# Shaping a minibinder against a bacterial DUF3703 protein

The target was a bacterial DUF3703 domain-containing protein.

Target sequence: MTGFDPHRLAEERSLELHRRVAAELARDGAIVSRAAERVVAWRASGALHGEYAELWMGLLRGPRGELLRVLVDESEAGRRLRQTSPFSFVVSPRERWGLWREVRERLESGAT

Starting binder sequence: QDFYRRFRNASEEEVREGEAFLARLEEFLNRLQAEGGSGASPEVMRIRNALDNYRDFEALAESLAARREVLEFAFELIFQ

Here is the predicted structure of the unmutated complex.
């Protein structure tokens, strides 16, 4: 087996993305409103199961400290929740590309 | 070789085949969404998000090498 596990890669990319999202939220809470609009739209279009839409809306309407903690929670529950995250827009495509390279390089270096 | 690394040295024809596969997968997910009553699970949403990232990255890719990398990124997330 390589030290390059696709599940770990996806989870690490999502975690690193959300660390950047959490930093941006600390500076600019207005992105919460845009994230909420995305969740509402996804539910309305059938793109997201209502159970997960309600979980996200509860977090987005709740205490900011709780949202920040959950975004980077390393438990299985945190990892599953991030699979449906409405926050990818916070990190530009160019930044996401760089992030994705960095995570893959990090994990590949650990595999040698 | 892991399935998601198949594009590292892919010919342009193989790259086009990978791009076509992702387009078909996207169409399939759109159809499931239109026909589904309860919306997507986290697993299906993960695949949708991988395709959305692919589209964002594809718009920035200007060389065959870049297109290979973008396909590899997409496949790494879709087939985990």
């Amino acid at each position: 087996m390589t030290g390059f596990d696709p599940h770990r890669l996806a989870e690490e990319r999502s975690l690193e993305l959300h660390r950047r999202v959490a930093a941006e939220l600390a500076r600019d809470g207005a992105i919460v409103s845009r994230a909420a609009e995305r969740v509402v739209a996804w539910r309305a279009s059938g793109a997201l199961h209502g159970e997960y839409a309600e979980l996200w809306m509860g977090l987005l309407r709740g205490p900011r400290g709780e949202l920040l903690r959950v975004l980077v929670d390393e438990s299985e529950a945190g990892r599953r929740l991030r699979q449906t995250s409405p926050f990818s827009f916070v990190v530009s495509p160019r930044e996401r590309w760089g992030l994705w390279r960095e995570v893959r390089e990090r994990l590949e270096s650990g595999a040698t | 070789q892991d399935f998601y690394r198949r594009f590292r040295n892919a010919s342009e024809e193989e790259v086009r085949e990978g791009e076509a596969f992702l387009a078909r997968l996207e169409e399939f997910l759109n159809r499931l969404q239109a026909e589904g009553g309860s919306g997507a699970s986290p697993e299906v949403m993960r695949i949708r998000n991988a395709l959305d990232n692919y589209r964002d990255f594809e718009a920035l890719a200007e060389s065959l090498a870049a297109r290979r990398e973008v396909l590899e990124f997409a496949f790494e997330l879709i087939f985990q």

All structures were computer models, and all effects on binding were predicted from them rather than measured.

## Binder helices 3 and 4 against the target's Pro93 to Trp100

The first mutant carried D56W, and its predicted binding was far worse than that of the starting design. Asp56, in binder helix 3, had rested against the target's Pro93 and formed a salt bridge with its Arg96. With tryptophan there, the binder could not be placed reliably. Losing the charge, adding a bulky ring, or both may have been responsible. The starting design remained the current lead.

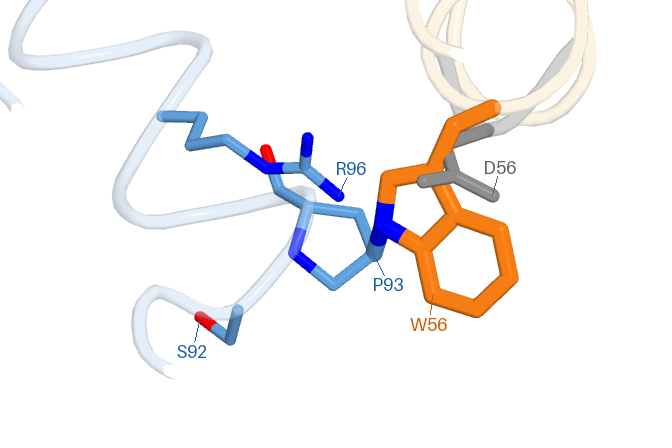
D56W beside the target's Ser92, Pro93 and Arg96, with the old side chain in gray, the new one in orange and target residues in blue. In every panel, a dashed line is a polar contact in that particular model; the description keeps to bonds found in a majority of the models.

Together, Y4K, F57L and L77R greatly weakened predicted binding and were dropped. In helix 1, Lys4 hydrogen-bonded to the target's His7, whereas the tyrosine had lain against its Phe4 and Pro6. Leu57 kept the phenylalanine's contacts with the target's Pro93, Trp97 and Trp100 but lost Arg96. In helix 4, Leu77 had packed against the target's Ala10 and Trp100, while Arg77 only grazed the surface. Poorer packing was a plausible cause, though no single replacement could be blamed.

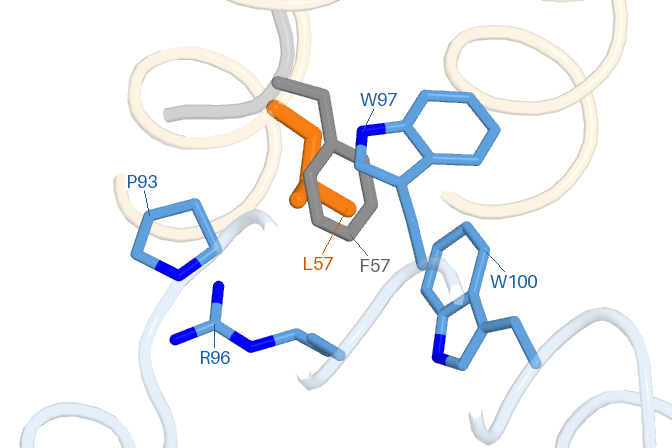
F57L with the target's Pro93, Arg96, Trp97 and Trp100.

For the mutant carrying L77D, modelled association was favored over that of the current lead. Asp77 gave up the leucine's contact with the target's Ala10 but still lay against Trp100, now hydrogen-bonding to it and forming a salt bridge with the target's Arg13. A short carboxylate seemed well suited to a site offering both a positive charge and an indole NH. This mutant became the current lead.

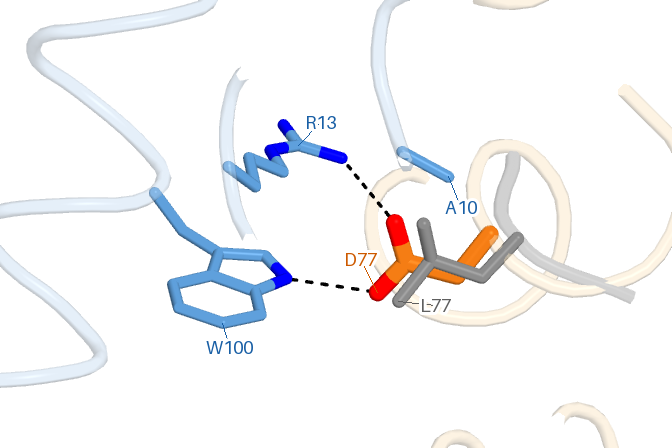
L77D with the target's Ala10, Arg13 and Trp100.

In that background, N49F, F57Y and D77N were predicted to hinder binding severely, and were not kept. Asn49 had hydrogen-bonded to the backbone of the target's Gln83, and Phe57 had sat against its Arg96, Trp97 and Trp100. Neutral Asn77 could not have preserved the salt bridge to the target's Arg13, but without a dependable model of the complex, the individual effects stayed uncertain.

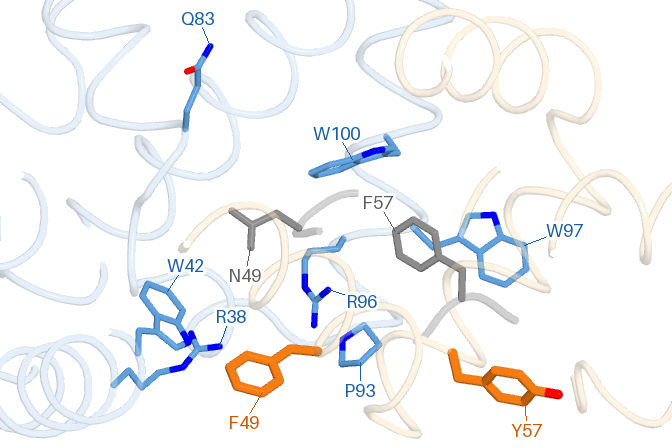
F57Y and N49F, laid onto the earlier design's pose, with target residues including Trp42, Gln83, Arg96, Trp97 and Trp100.

## The binder loop near the target's His49

The replacement A40G did not appreciably alter computed binding. In the current lead, Ala40 touched the target's Ala47 and Leu48. Glycine lost that packing but made a backbone-to-backbone hydrogen bond with the target's His49, which needs no side chain and may have compensated. Ala40 was retained.

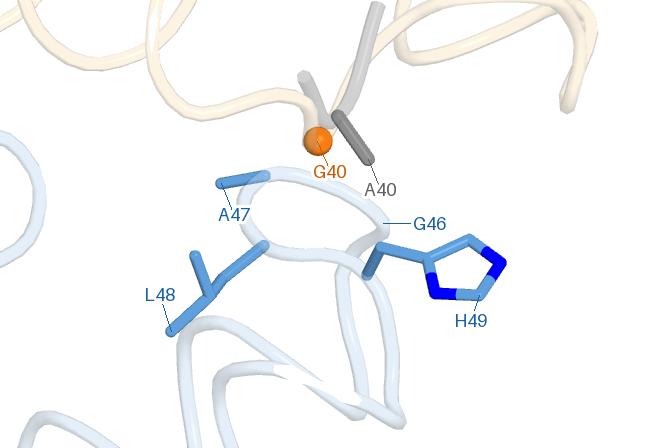
A40G with the target's Gly46, Ala47, Leu48 and His49.

With S38G present, the binder's hold on the target was expected to stay about the same. Ser38 had no persistent partner, and Gly38 merely brushed the target's His49. Farther away, the binder's Glu76 gained packing against the target's Arg104, while Asp77 lost its packing against the target's Trp100. The serine appeared to contribute little, and the current lead was unchanged.

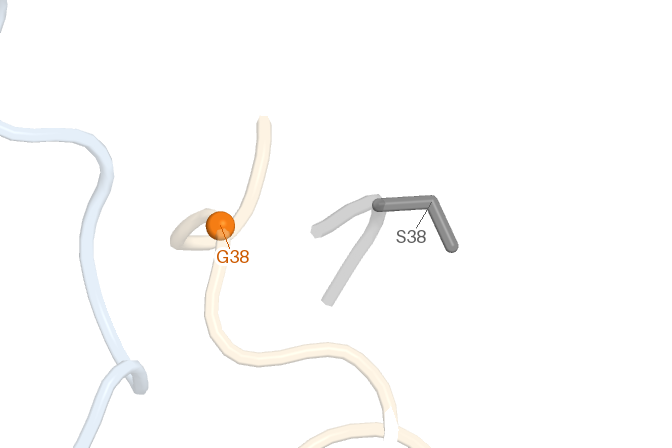
S38G, with the old binder laid onto the new pose and no target residue near enough to be drawn.

## Helix 4 and the flanking contacts

The next mutant combined N49R, A66P and Q80D, and predicted binding worsened sharply. Asn49 had bonded to the backbone of the target's Gln83, Ala66 had touched its Trp97, and Gln80 had only skimmed the surface. No trustworthy arrangement emerged for the mutant, which was discarded. Proline lacks the backbone NH used in helical hydrogen bonds and may have disturbed helix 4, although the other replacements could also have mattered.

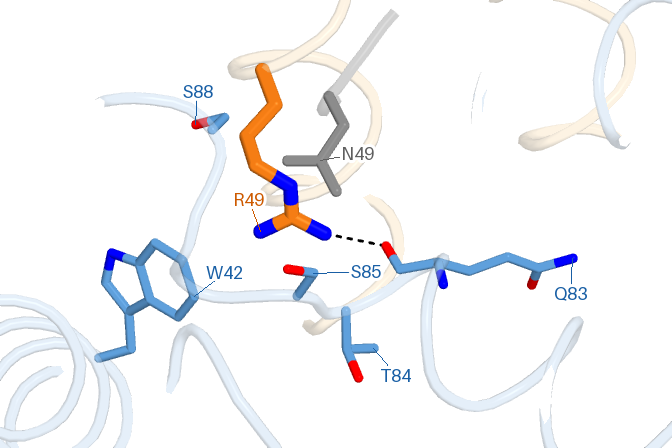
N49R with the target's Trp42, Gln83, Thr84, Ser85 and Ser88.

V70M, F73N and E76Q greatly weakened modelled binding and were also rejected. Met70 still touched the target's Trp97, as valine had. Phe73, however, had spread across the target's Trp97, Trp100, Arg101 and Arg104, and Asn73 exchanged that packing for hydrogen bonds to Arg13 and Arg104. Gln76 lost the glutamate's salt bridges to those same target arginines, and the binder's Asp77 lost its bridge to Arg13. The new hydrogen bonds apparently could not make up for the missing ring and charge pairing.

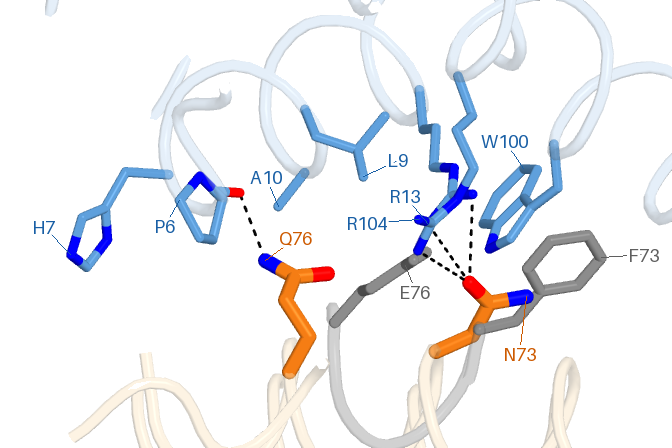
F73N and E76Q with target residues including Leu9, Arg13, Trp100 and Arg104.

For the binder carrying A61K, F73L and E76N, predicted association was strongly disfavored relative to the current lead, which stayed in place. Lys61 made fuller contact with the target's Trp97 than alanine had. But Leu73 reached only Trp97, and Asn76 lost the bridges to the target's Arg13 and Arg104. The binder's Asp77 also lost its hydrogen bond to the target's Trp100. Since positions 73 and 76 again changed together, their contributions could not be separated.

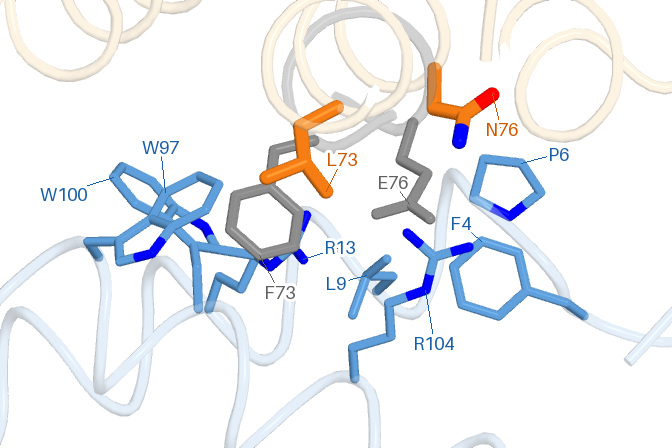
F73L and E76N with target residues including Arg13, Trp97, Trp100 and Arg104.

Y4H, P42K and A66R hindered computed binding badly and were set aside. Tyr4 had made only glancing contact with the target's Pro6, whereas Pro42 had nestled against its Tyr52 and Thr84, and Ala66 against its Trp97. Long, positive side chains may have fitted these packing sites poorly, but the mutant's position on the target was too uncertain to tell.

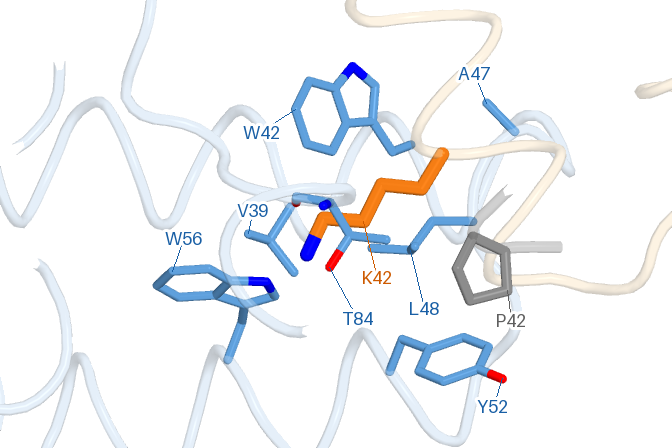
P42K, laid onto the earlier design's pose, with target residues including Trp42, Leu48, Tyr52 and Thr84.

## Charges facing the target's arginines

In helix 3, D52E made little difference to predicted binding. Asp52 had no regular partner, and the longer glutamate reached the target's Arg38 to form a salt bridge. Such a pair may gain little over leaving both charges in water, which could explain the result. The replacement was not adopted.

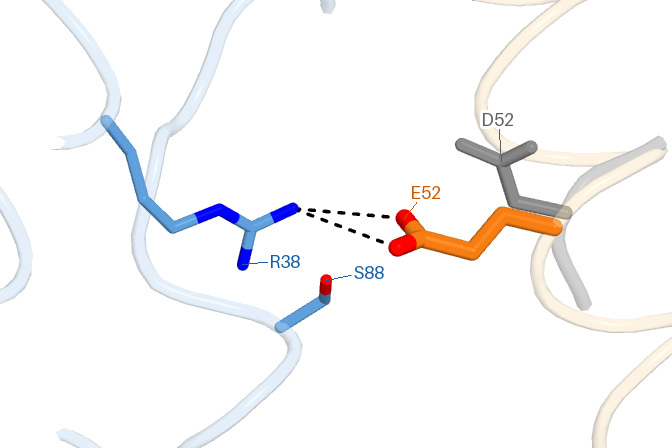
D52E with the target's Arg38 and Ser88.

With R5I, G39M and E76K present, the binder's hold was expected to loosen greatly. Ile5 lost the arginine's salt bridge to the target's Glu108, and Met39 found no partner where glycine had grazed the target's Gly46. Lys76 touched the target's Pro6 but brought a positive charge near its Arg104, where glutamate had formed a salt bridge. The hydrogen bond from the binder's Glu69 to the target's Trp97 also disappeared. Charge reversal probably contributed, although it was not tested alone, and the mutant was dropped.

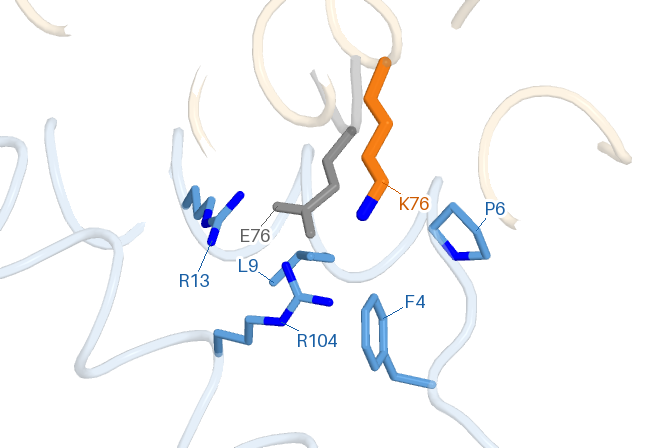
E76K with the target's Phe4, Pro6, Leu9, Arg13 and Arg104.

The next replacement was D56E, and predicted binding held about level. Glu56 reproduced the aspartate's packing against the target's Pro93 and its salt bridge with Arg96. Set beside D56W, this suggested that the site accepted an acid of either length much more readily than a large neutral ring. Asp56 stayed in the current lead.

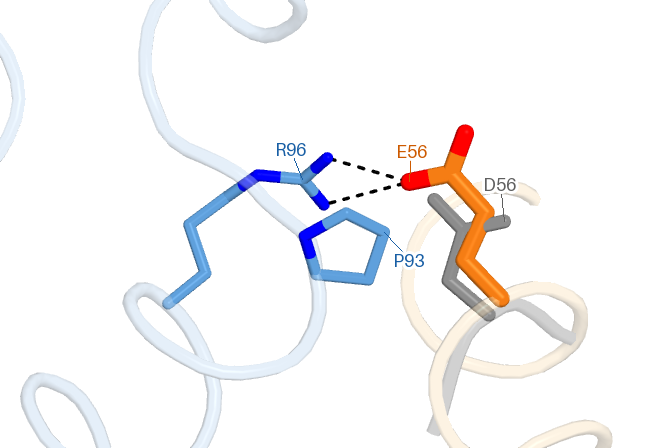
D56E with the target's Pro93 and Arg96.

## The rim and the adjoining helical faces

Y4Q left modelled binding essentially unchanged. In the current lead, Tyr4 scarcely reached the target's Pro6, and glutamine made no lasting contact, so there seemed to have been little to lose. Tyrosine was kept.

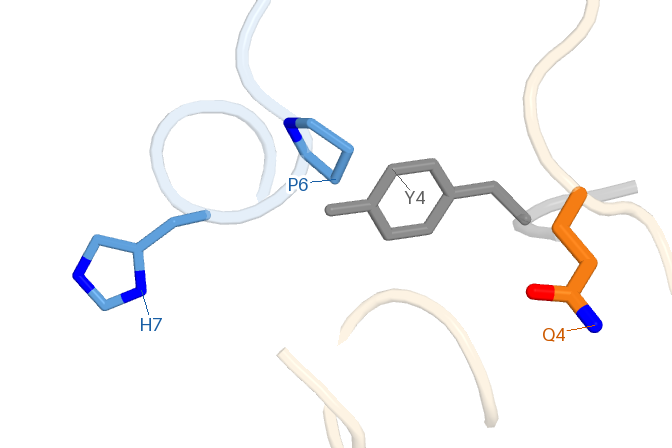
Y4Q with the target's Pro6 and His7.

For the P42V mutant, computed association was on par with the current lead. Valine preserved the proline's contacts with the target's Tyr52 and Thr84 and also reached its Arg80 and Gln83. Another compact, nonpolar residue thus seemed acceptable, but the added contacts brought no clear gain, and Pro42 remained.

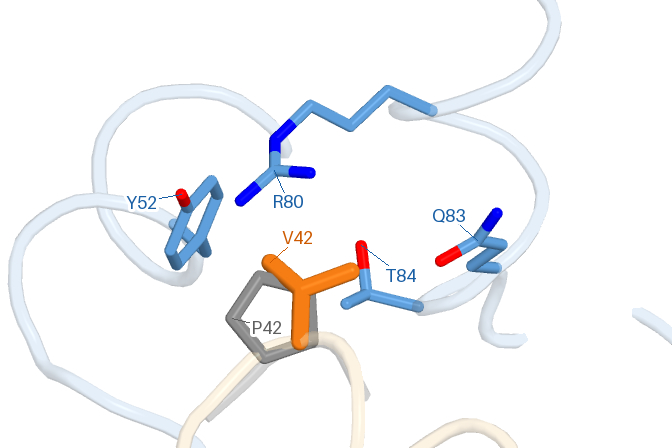
P42V with the target's Tyr52, Arg80, Gln83 and Thr84.

The combination of E69F, F73Y and Q80W was predicted to be roughly neutral for binding. Tyr73 kept the phenylalanine's packing against the target's Trp97, Trp100, Arg101 and Arg104. Phe69 lost the glutamate's hydrogen bond to that Trp97 and its bridges to those arginines, while Trp80 settled against the target's Pro6, His7 and Ala10 more fully than glutamine had. Gains and losses may have cancelled, and none of these replacements was carried forward.

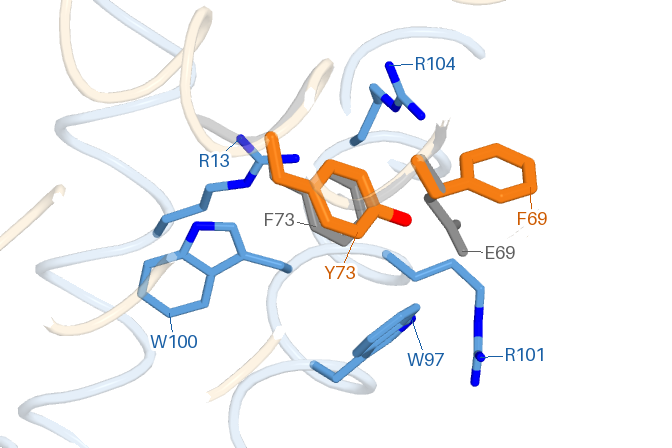
F73Y and E69F with the target's Arg13, Trp97, Trp100, Arg101 and Arg104.

A40I, R46S and L60F reduced predicted binding drastically and were rejected. Ala40 had fitted against the target's Ala47 and Leu48, Arg46 against its Gln83, and Leu60 against its Pro93, Arg94 and Trp97. Crowding at positions 40 and 60, or lost reach at 46, was conceivable, but there was no reliable model of the new contacts to settle the matter.

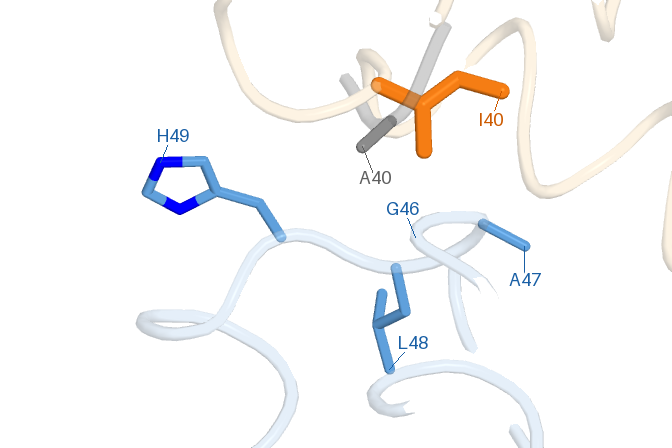
A40I with the target's Gly46, Ala47, Leu48 and His49.

With N49H, E72A and Q80P present, the binder's hold was expected to tighten. The binder's His49 lay against the target's Trp42 and hydrogen-bonded to the backbone of its Ser85, replacing the asparagine's bond to Gln83. Pro80 rested on the target's His7, which glutamine had only brushed. Ala72 gave up a salt bridge to the target's Arg104, and Phe73 exchanged contact with that arginine for the target's Arg13. Meanwhile, the binder's Asp2 formed a bridge to Arg104, and Tyr4 packed against it. The gain belonged to the replacements as a group, and this mutant became the current lead.

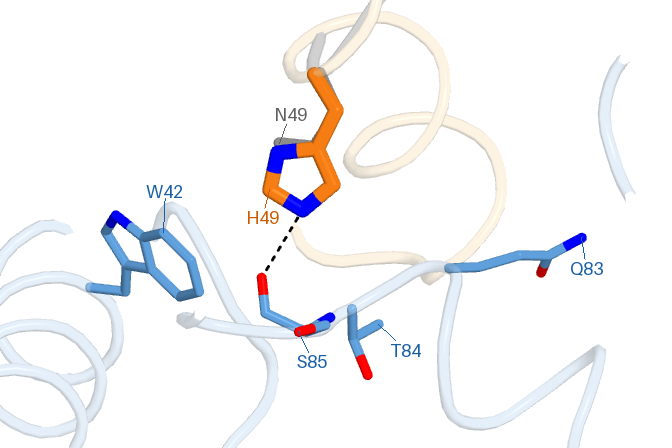
N49H with the target's Trp42, Gln83, Thr84 and Ser85.

## The interface as a whole

The best design overall carried N49H, E72A, L77D and Q80P. Its interface was modelled with confidence, and its predicted binding was far better than that of the starting design.

Final binder sequence: QDFYRRFRNASEEEVREGEAFLARLEEFLNRLQAEGGSGASPEVMRIRHALDNYRDFEALAESLAARREVLAFAFEDIFP

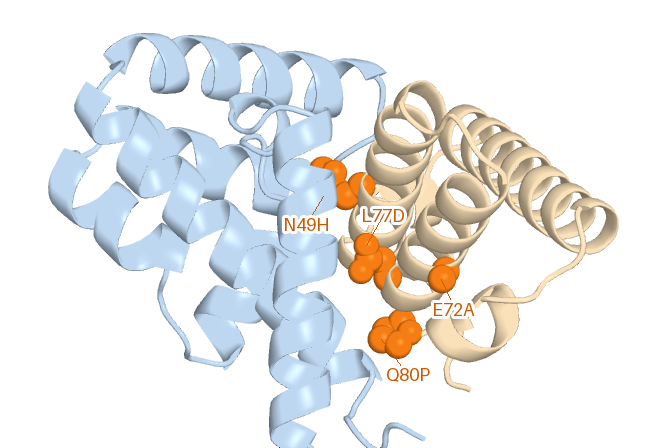
The whole final complex, with the target in pale blue, the binder in pale orange and side chains that differ from the start as orange spheres.

The predictions favored a binder that covered the target's Trp97 and Trp100 with a nonpolar face, supplied by Phe57, Leu60, Ala66, Val70 and an aromatic ring at 73, where tyrosine also appeared acceptable. Around that face they favored acids opposite the target's arginines: aspartate or glutamate at 56 for Arg96, glutamate at 76 for Arg13 and Arg104, and aspartate at 77 for Arg13. L77D was the only replacement that improved predicted binding on its own.

Elsewhere on the binder, the models suited a small residue at 40, a compact nonpolar one at 42, and His49 in company with Ala72 and Pro80. Positions 4, 38 and 52 tolerated the single replacements tried. The predictions argued against tryptophan at 56 and, on the less direct evidence of combined replacements, against losing the ring at 73, neutralizing or reversing the acids at 76 and 77, or putting proline or arginine at 66.